The target is a bacterial arsenate reductase.

Target sequence: MLHVIGIKNCDTIKKTRKWLTENEIEFEFIDLKKEPLTIDEIKELEYKVGLDVLVNKRGTTYRNLGLKDKNLSDQDMIQTLQENQSMIKRPVLVFDEAVLVGYDEEAFKNFVGLEDSTES

Starting minibinder sequence: MARLTEEERRELGRDPELAREFARFALRMRREGRPSDPGDLLGLARLFMERRGIKVTWEMVRAFSRASQRARELPDEERARLSARMMLREALR

The two are predicted to dock like this:
Amino acid sequence: MLHVIGIKNCDTIKKTRKWLTENEIEFEFIDLKKEPLTIDEIKELEYKVGLDVLVNKRGTTYRNLGLKDKNLSDQDMIQTLQENQSMIKRPVLVFDEAVLVGYDEEAFKNFVGLEDSTES
Amino acid sequence: MARLTEEERRELGRDPELAREFARFALRMRREGRPSDPGDLLGLARLFMERRGIKVTWEMVRAFSRASQRARELPDEERARLSARMMLREALR
């Protein structure tokens, strides 16, 4: 089952859920405000995609914490993400062992296998 | 999902062979000082499952992680066994 992870009221998440629905892709949504990721879950995402991909560096939380100049270790950054879930880049798509991070409709097509339908 | 904490206590009293094998594997790795610190229990579980051809899904990671968090006050062996047990139950769904 495909899972979409993010913040329910975020515009990017709304676009992601709309795109999936319009393409008839079945999914479950995990709302970080109701069910925040644990340290281990964040470590799993880091293992799959890396912290550079996972951290939302363009948001106000990243800027307000001054993270650009702090040179946090990977362990400290993972702890910071756990304490500030809005810094996790959205959406996070998971299917079985596969993970995709960020809004990108071409990447979505590859991730869910829609490119085969475009050939017909 | 109701009574997950009570269910976790019951599951600690049940010890499926594969979850016991994981707990022994984790203890062996600790005694030998390899490969990592005790805090990387999920990484050991992933290695253990994948070596046995068991695909580790996000749902399994969640089951392991949530059980491990709830069992944080238990000795490491019991926490490892319970976490692996819940992970394996998820794999069978």
């Amino acid at each position: 089952m495909l899972h979409v992870i993010g913040i329910k009221n975020c515009d990017t998440i709304k676009k992601t859920r709309k795109w999936l629905t319009e393409n008839e892709i079945e999914f479950e949504f995990i709302d970080l405000k109701k069910e925040p990721l644990t340290i281990d879950e964040i470590k799993e995402l880091e293992y799959k995609v890396g912290l550079d991909v996972l951290v939302n560096k363009r948001g106000t939380t990243y800027r307000n914490l001054g993270l650009k100049d702090k040179n946090l270790s990977d362990q400290d950054m993972i702890q910071t993400l756990q304490e500030n879930q809005s810094m996790i880049k959205r959406p996070v798509l998971v299917f079985d062992e596969a993970v995709l991070v960020g809004y990108d409709e071409e990447a979505f097509k590859n991730f869910v296998g829609l490119e085969d339908s475009t050939e017909s | 999902m109701a009574r997950l904490t009570e269910e976790e206590r019951r599951e600690l009293g049940r010890d499926p062979e594969l979850a016991r094998e994981f707990a022994r594997f984790a203890l062996r790795m600790r005694r030998e000082g390899r490969p990592s610190d005790p805090g990387d229990l999920l990484g050991l579980a992933r290695l253990f499952m994948e070596r046995r051809g068991i695909k580790v899904t996000w749902e399994m990671v969640r089951a392991f992680s949530r059980a491990s968090q709830r069992a944080r006050e238990l000795p490491d062996e019991e926490r490892a066994r319970l976490s692996a047990r819940m992970m394996l139950r998820e794999a069978l769904r």

All structures and binding changes described here are computed predictions, not laboratory measurements.

## Step 1: Histidine at 65

Q: Binder S65, in helix 4, hydrogen-bonds to target T38 and rests against target D40. Is S to H at position 65 predicted to make the binder less effective?

A: Yes, less effective, so the starting sequence remains the working design. H65 touches both target residues, but its hydrogen bond goes to D40 instead of T38. The ring may be too bulky for this spot.

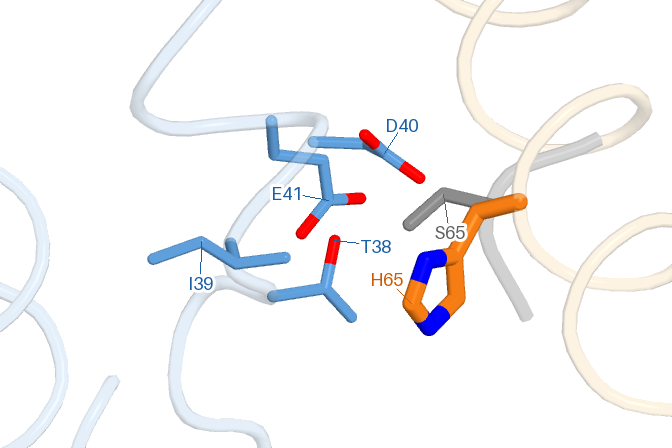
S to H at position 65, with the old side chain gray, the new one orange, and target T38, I39, D40 and E41 blue. Only one of the repeated predictions is pictured each time, with dashes for its possible hydrogen bonds; the discussion ignores those that don't recur across predictions.

## Step 2: Alanine at 65

Q: S to A at position 65 removes the hydroxyl that bonds to target T38. Does the modelled binder become less sticky?

A: No, it is about equally sticky in the prediction, and serine stays. A65 touches target E41, while binder W58 loses contact with target L37. The hydrogen bond seems dispensable when the side chain remains small.

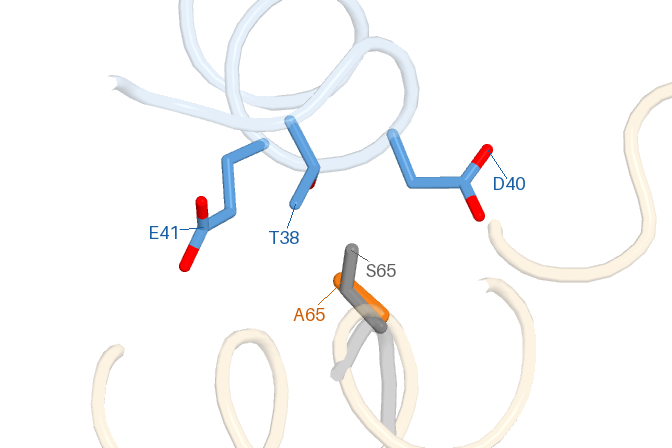
S to A at position 65, beside target T38, D40 and E41.

## Step 3: Arginine at 36

Q: Binder S36 lies in a loop, without lasting target contact. What happens to predicted affinity with S to R at position 36?

A: Predicted affinity rises, and R36 joins the working design. It makes no lasting contact either, although binder K55 gains a salt bridge with target E97. Extra positive charge may suit this acidic target surface, but no direct contact explains the gain.

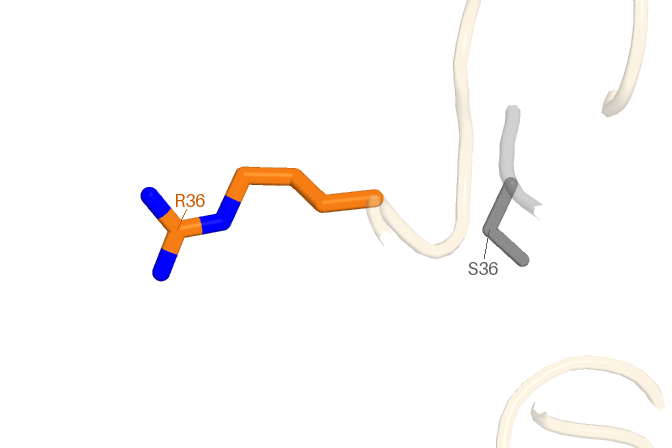
S to R at position 36, with no target residue close enough to show.

## Step 4: Alanine at 62

Q: Binder R62, in helix 4, forms salt bridges with target E35 and E41. Does R to A at position 62 render the binder less effective in the prediction?

A: Yes, predicted binding is far weaker, and R62 stays. The variant cannot be placed reliably on the target. Alanine has neither the reach nor the charge to pair with the glutamates, so an anchor is probably lost.

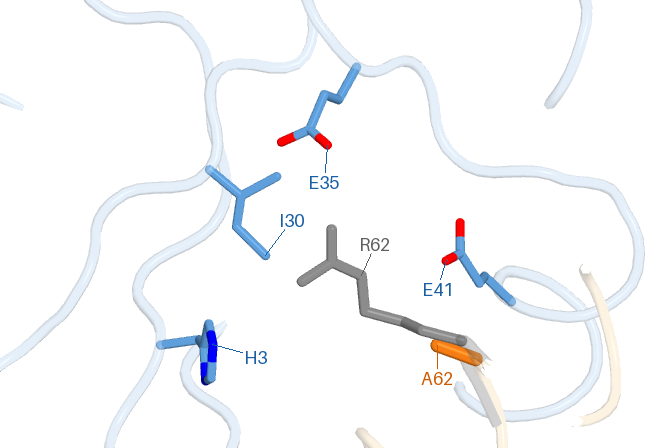
R to A at position 62, overlaid on the earlier pose, with target H3, I30, E35 and E41.

## Step 5: Arginine at 55

Q: The binder's loop residue K55 forms a salt bridge with target E97. With K to R at position 55, is the binder expected to become less sticky?

A: No, it is expected to be about as sticky, and K55 remains. R55 keeps the salt bridge and lies against target E97, suggesting that either positive side chain can serve.

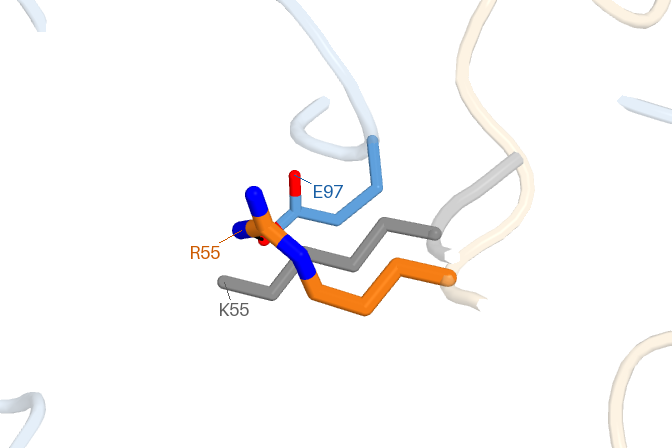
K to R at position 55, beside target E97.

## Step 6: Leucine at 35

Q: Binder P35 is a loop residue with no persistent target contact. How does computed affinity respond to P to L at position 35?

A: Computed affinity falls, so proline stays. L35 also finds no partner, and binder F64 loses its contact with target D40. Proline restricts the backbone and may help set the loop's shape in this version of the binder.

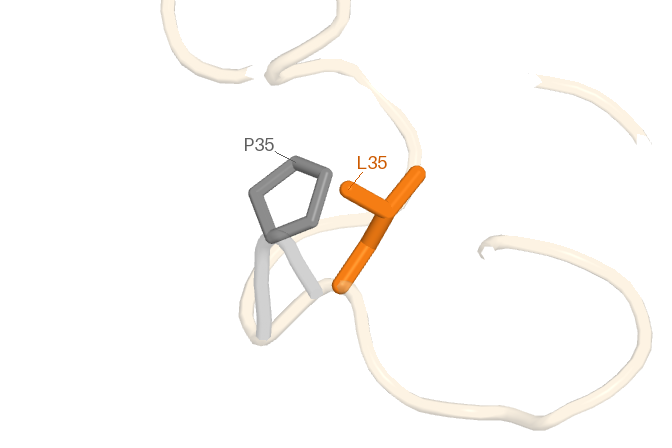
P to L at position 35, with the old binder overlaid on the new pose and no target residue nearby.

## Step 7: Lysine at 42

Q: Binder L42, in helix 3, leans on target D40. Is L to K at position 42 predicted to make binding less effective?

A: Yes, less effective, and the mutation is dropped. K42 touches target D40, K43 and E44 and forms a salt bridge with E44. Meanwhile, binder R46 approaches target K48, and binder S65 loses a hydrogen bond to target D40. Burying a positive charge beside target K43 may cost more than the bridge returns.

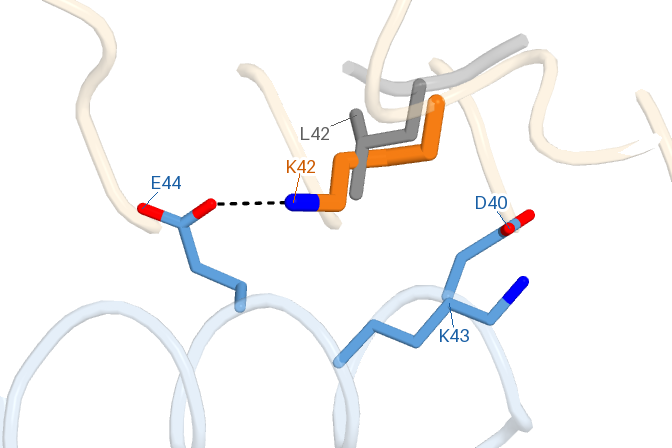
L to K at position 42, with target D40, K43 and E44.

## Step 8: Tyrosine at 40

Q: The binder's own D40, in a loop, only grazes target K43. With D to Y at position 40, does the modelled binder become less sticky?

A: Yes, it is modelled as less sticky, and aspartate stays. Y40 holds no steady contact. Binder R66 gains contacts with target P36, T38 and E41, but binder W58 parts from target L37 and binder F64 from target D40. Losing the negative charge near target K43 may contribute.

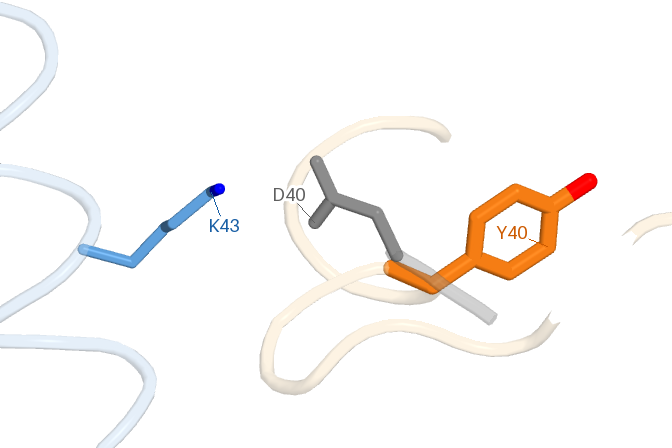
D to Y at binder position 40, near target K43.

## Step 9: Tyrosine at 65

Q: In the working design, S65 hydrogen-bonds to target T38 and D40. What happens to predicted affinity with S to Y at position 65?

A: Predicted affinity falls sharply, and serine is retained. No dependable binding arrangement emerges. With alanine tolerated, histidine worse and tyrosine much worse, limited space is the likely reason.

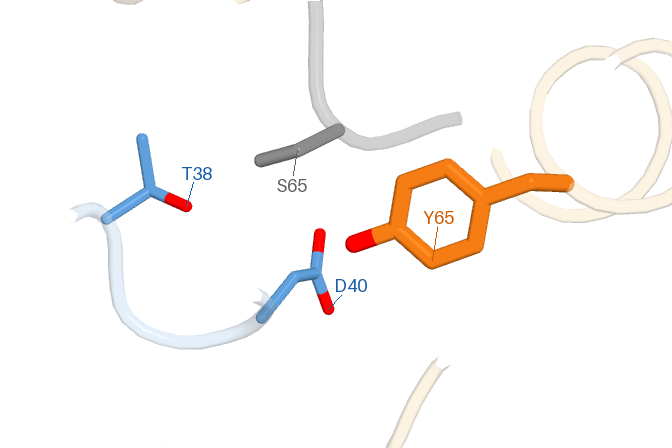
S to Y at position 65, overlaid on the earlier pose, with target T38 and D40.

## Step 10: Phenylalanine at 35

Q: Binder P35 has no regular partner on the target. Is P to F at position 35 expected to render the binder less effective?

A: Yes, far less effective in the prediction, so P35 stays. F35 does not engage the target. Binder D37 gains a salt bridge with target K43, but binder W58 loses target L37, and target D40 loses both its contact with binder F64 and its hydrogen bond with binder S65. A bulky ring in the loop may indirectly disturb how helix 4 sits.

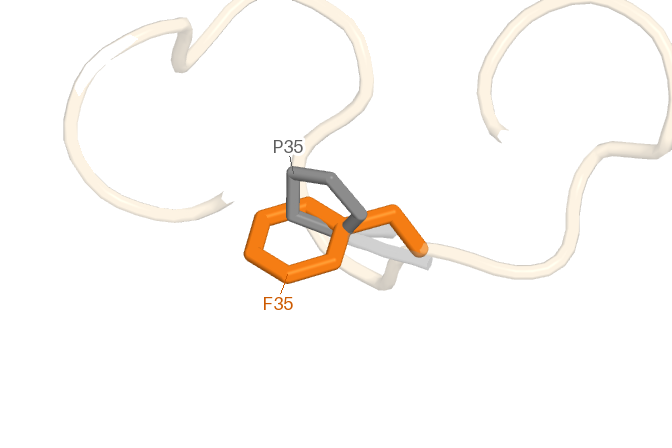
P to F at position 35, with no target residue close enough to show.

## Step 11: Isoleucine at 58

Q: Binder W58, in helix 4, nestles against target I5, L37, E41, E44, L45 and V94, and shares a backbone hydrogen bond with target D96. With W to I at position 58, is the binder predicted to become less sticky?

A: Yes, much less sticky by prediction, and W58 is kept. The variant has no trustworthy placement. Isoleucine is hydrophobic but probably too small to cover the largely nonpolar patch that tryptophan spans.

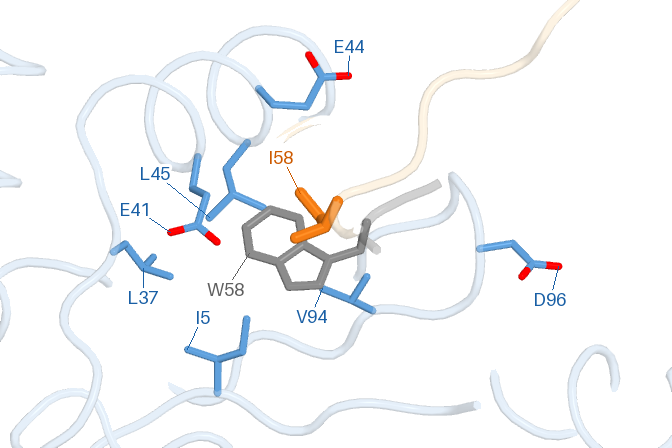
W to I at position 58, with target I5, L37, E41, E44, L45, V94 and D96.

## Step 12: Tyrosine at 42

Q: Binder L42 touches only target D40. What happens to computed affinity when L to Y at position 42 is introduced?

A: Computed affinity rises, and Y42 joins R36 in the working design. Y42 lies against target D40, K43, E44 and Y47 and hydrogen-bonds to E44. Among other shifts, binder D40 settles against target K43, while binder K55 loses its salt bridge with target E97. Tyrosine probably helps by supplying a broad surface and a hydrogen bond without lysine's charge.

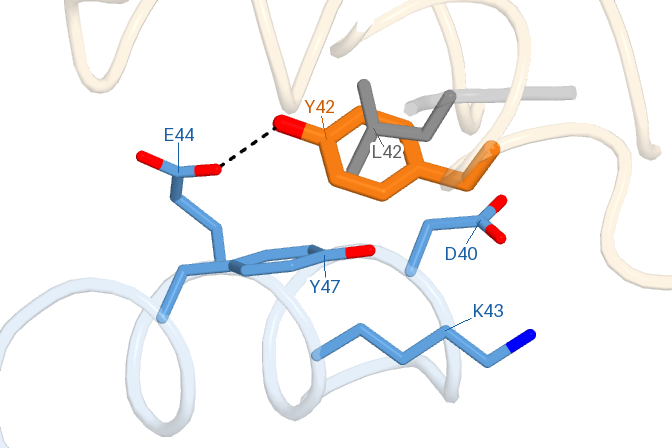
L to Y at position 42, with target D40, K43, E44 and Y47.

## Step 13: Leucine at 35, alongside Y42

Q: Binder P35 still lacks a lasting target contact. With Y42 in place, does P to L at position 35 make predicted binding less effective?

A: No, it is predicted to be about equally effective, and P35 remains. L35 stays off the target, while binder R36 gains a salt bridge with target E46 and binder D40 loses touch with target K43. The same mutation was harmful in step 6, so Y42 may make the interface more tolerant of it.

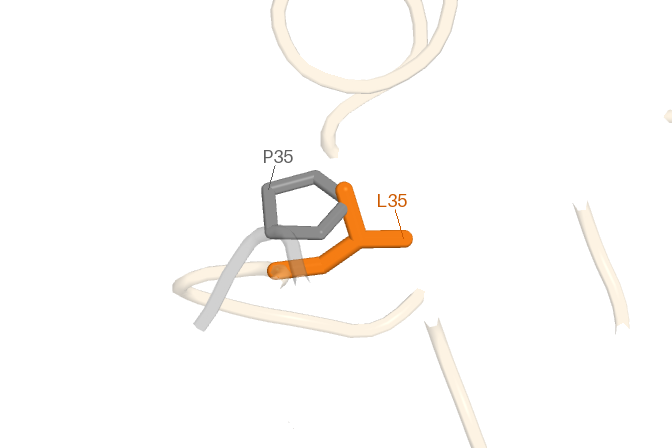
P to L at position 35, with no target residue within drawing range.

## Step 14: Lysine at 37

Q: The binder's loop residue D37 brushes target Q75. With D to K at position 37, does the modelled binder become less sticky?

A: Yes, it is modelled as far less sticky, and D37 stays. The variant's position on the target is uncertain. So light a contact hardly explains the loss, though reversing the charge could bring repulsion from target K43.

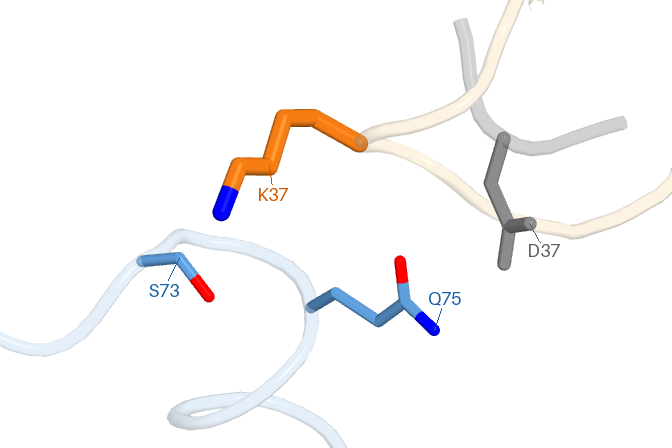
D to K at position 37, overlaid on the earlier pose, with target S73 and Q75.

## Step 15: Leucine at 61

Q: Binder V61, in helix 4, sits against target D40, E41 and E44. What does V to L at position 61 do to predicted affinity?

A: Predicted affinity drops steeply, so valine is kept. L61 touches the same three residues, but binder Y42 loses target K43, binder R46 and V56 lose packing against target E44, and the two chains' D40 residues draw close. The longer side chain may act as a wedge in a tight interface.

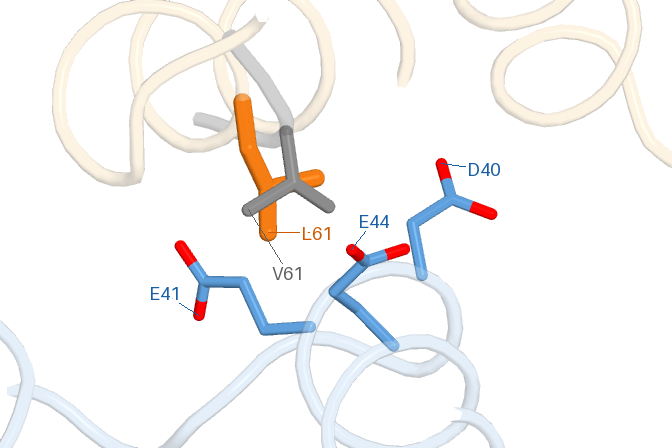
V to L at position 61, with target D40, E41 and E44.

## Step 16: Aspartate at 46

Q: Binder R46, in helix 3, forms a salt bridge with target E44, touches target Y47 and lies near the positive target K48. Is R to D at position 46 predicted to leave the binder less effective?

A: Yes, predicted binding is much weaker, and R46 stays. D46 loses the bridge and the packing and puts a negative charge near target E44. Binder V61 and S65 each lose an interaction with target D40. Trading attraction for repulsion probably outweighs any relief near target K48.

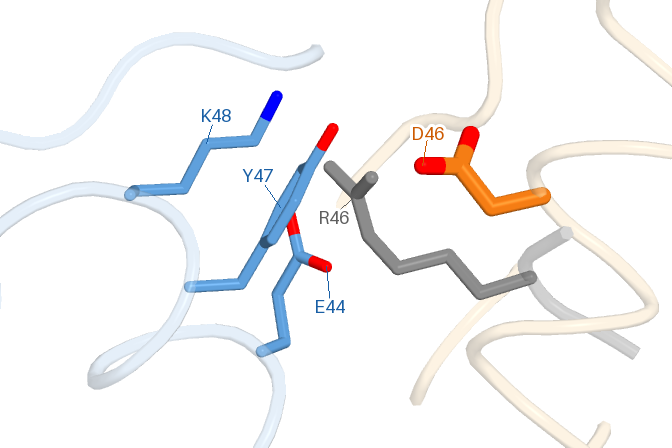
R to D at position 46, with target E44, Y47 and K48.

## Step 17: Aspartate at 59

Q: Binder E59, in helix 4, just reaches target H3. With E to D at position 59, is the binder expected to become less sticky?

A: No, its expected stickiness is about the same, and E59 remains. The shorter D59 has no lasting target contact, suggesting that the original touch contributes little.

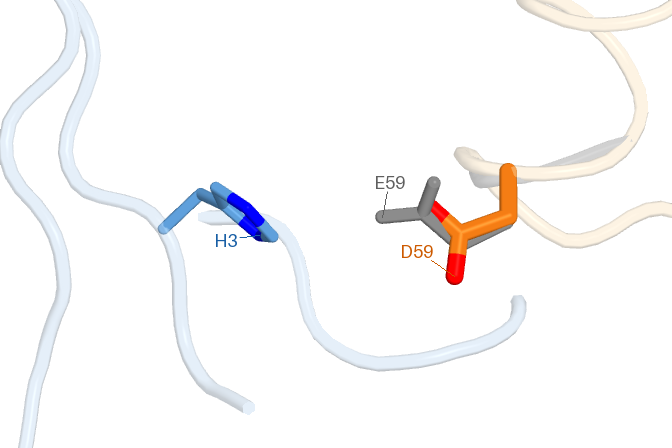
E to D at position 59, near target H3.

## Step 18: Aspartate at 8

Q: Binder E8, in helix 1, makes no sustained target contact. What happens to computed affinity with E to D at position 8?

A: Computed affinity rises, and D8 enters the working design. It has no sustained contact either, and none changes elsewhere, so the contacts leave this gain unexplained.

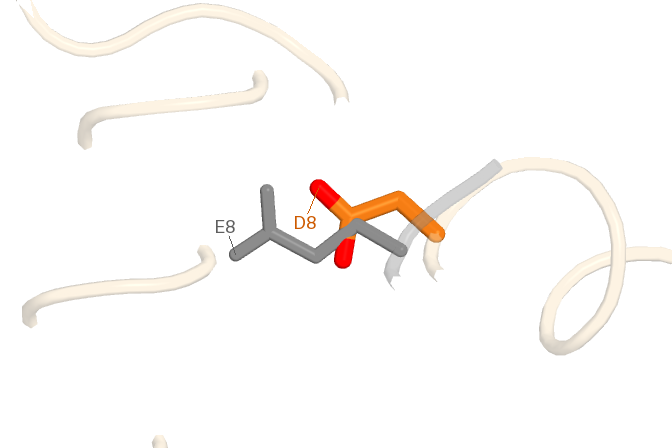
E to D at position 8, with no target residue close enough to show.

## Step 19: Arginine at 58

Q: Binder W58 covers target I5, L37, E41, L45 and V94 and keeps its backbone hydrogen bond with target D96. Is R in its place, W to R at position 58, predicted to render the binder less effective?

A: Yes, far less effective in the prediction, and W58 stays. The binder shifts on the target, R58 finds no stable partner, and binder S65 no longer rests against target D40. Despite the acidic surroundings, this patch appears to need a large nonpolar surface.

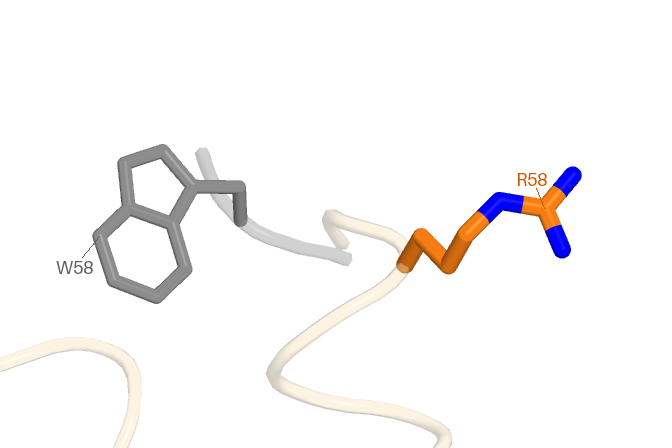
W to R at position 58, with the old binder overlaid on the new pose and no target residue nearby.

## The resulting design

The best design carries three mutations: E to D at position 8, S to R at position 36 and L to Y at position 42. It is predicted to bind far better than the starting sequence, with a confidently modelled interface.

Final sequence: MARLTEEDRRELGRDPELAREFARFALRMRREGRPRDPGDLYGLARLFMERRGIKVTWEMVRAFSRASQRARELPDEERARLSARMMLREALR

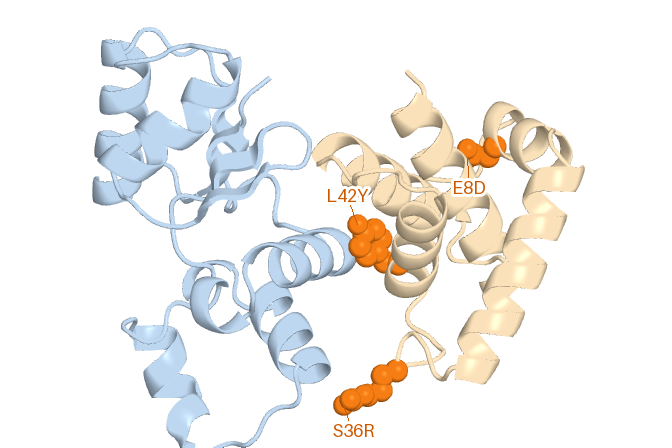
The final complex, with the target pale blue, the binder pale orange and the side chains that differ from the start as orange spheres.

## What this target wants

The predictions favor an interface carried by binder helices 3 and 4. Tryptophan at position 58 covers the hydrophobic patch of target I5, L37, L45 and V94. Tyrosine at 42 spreads over target D40, K43 and E44 and hydrogen-bonds to E44. Arginines at 46 and 62 pair with target E44 and E35, respectively. Close to target D40, compact side chains fare best: valine at 61 and serine or alanine at 65.

In the binder's loops, the predictions favor aspartate at 37 and 40, which in the final model meet target Q75 and K43, along with proline at 35 and arginine at 36. Position 55 accepts lysine or arginine, and helix position 59 accepts either acidic residue. Aspartate at 8 is favored for no evident reason.

The predictions argue against adding bulk at binder positions 61 and 65, replacing W58 with a smaller or charged residue, removing the positive charge at 62, and reversing the charge at 37 or 46. They also disfavor lysine at 42 and the aromatic rings tried at 35 and 40.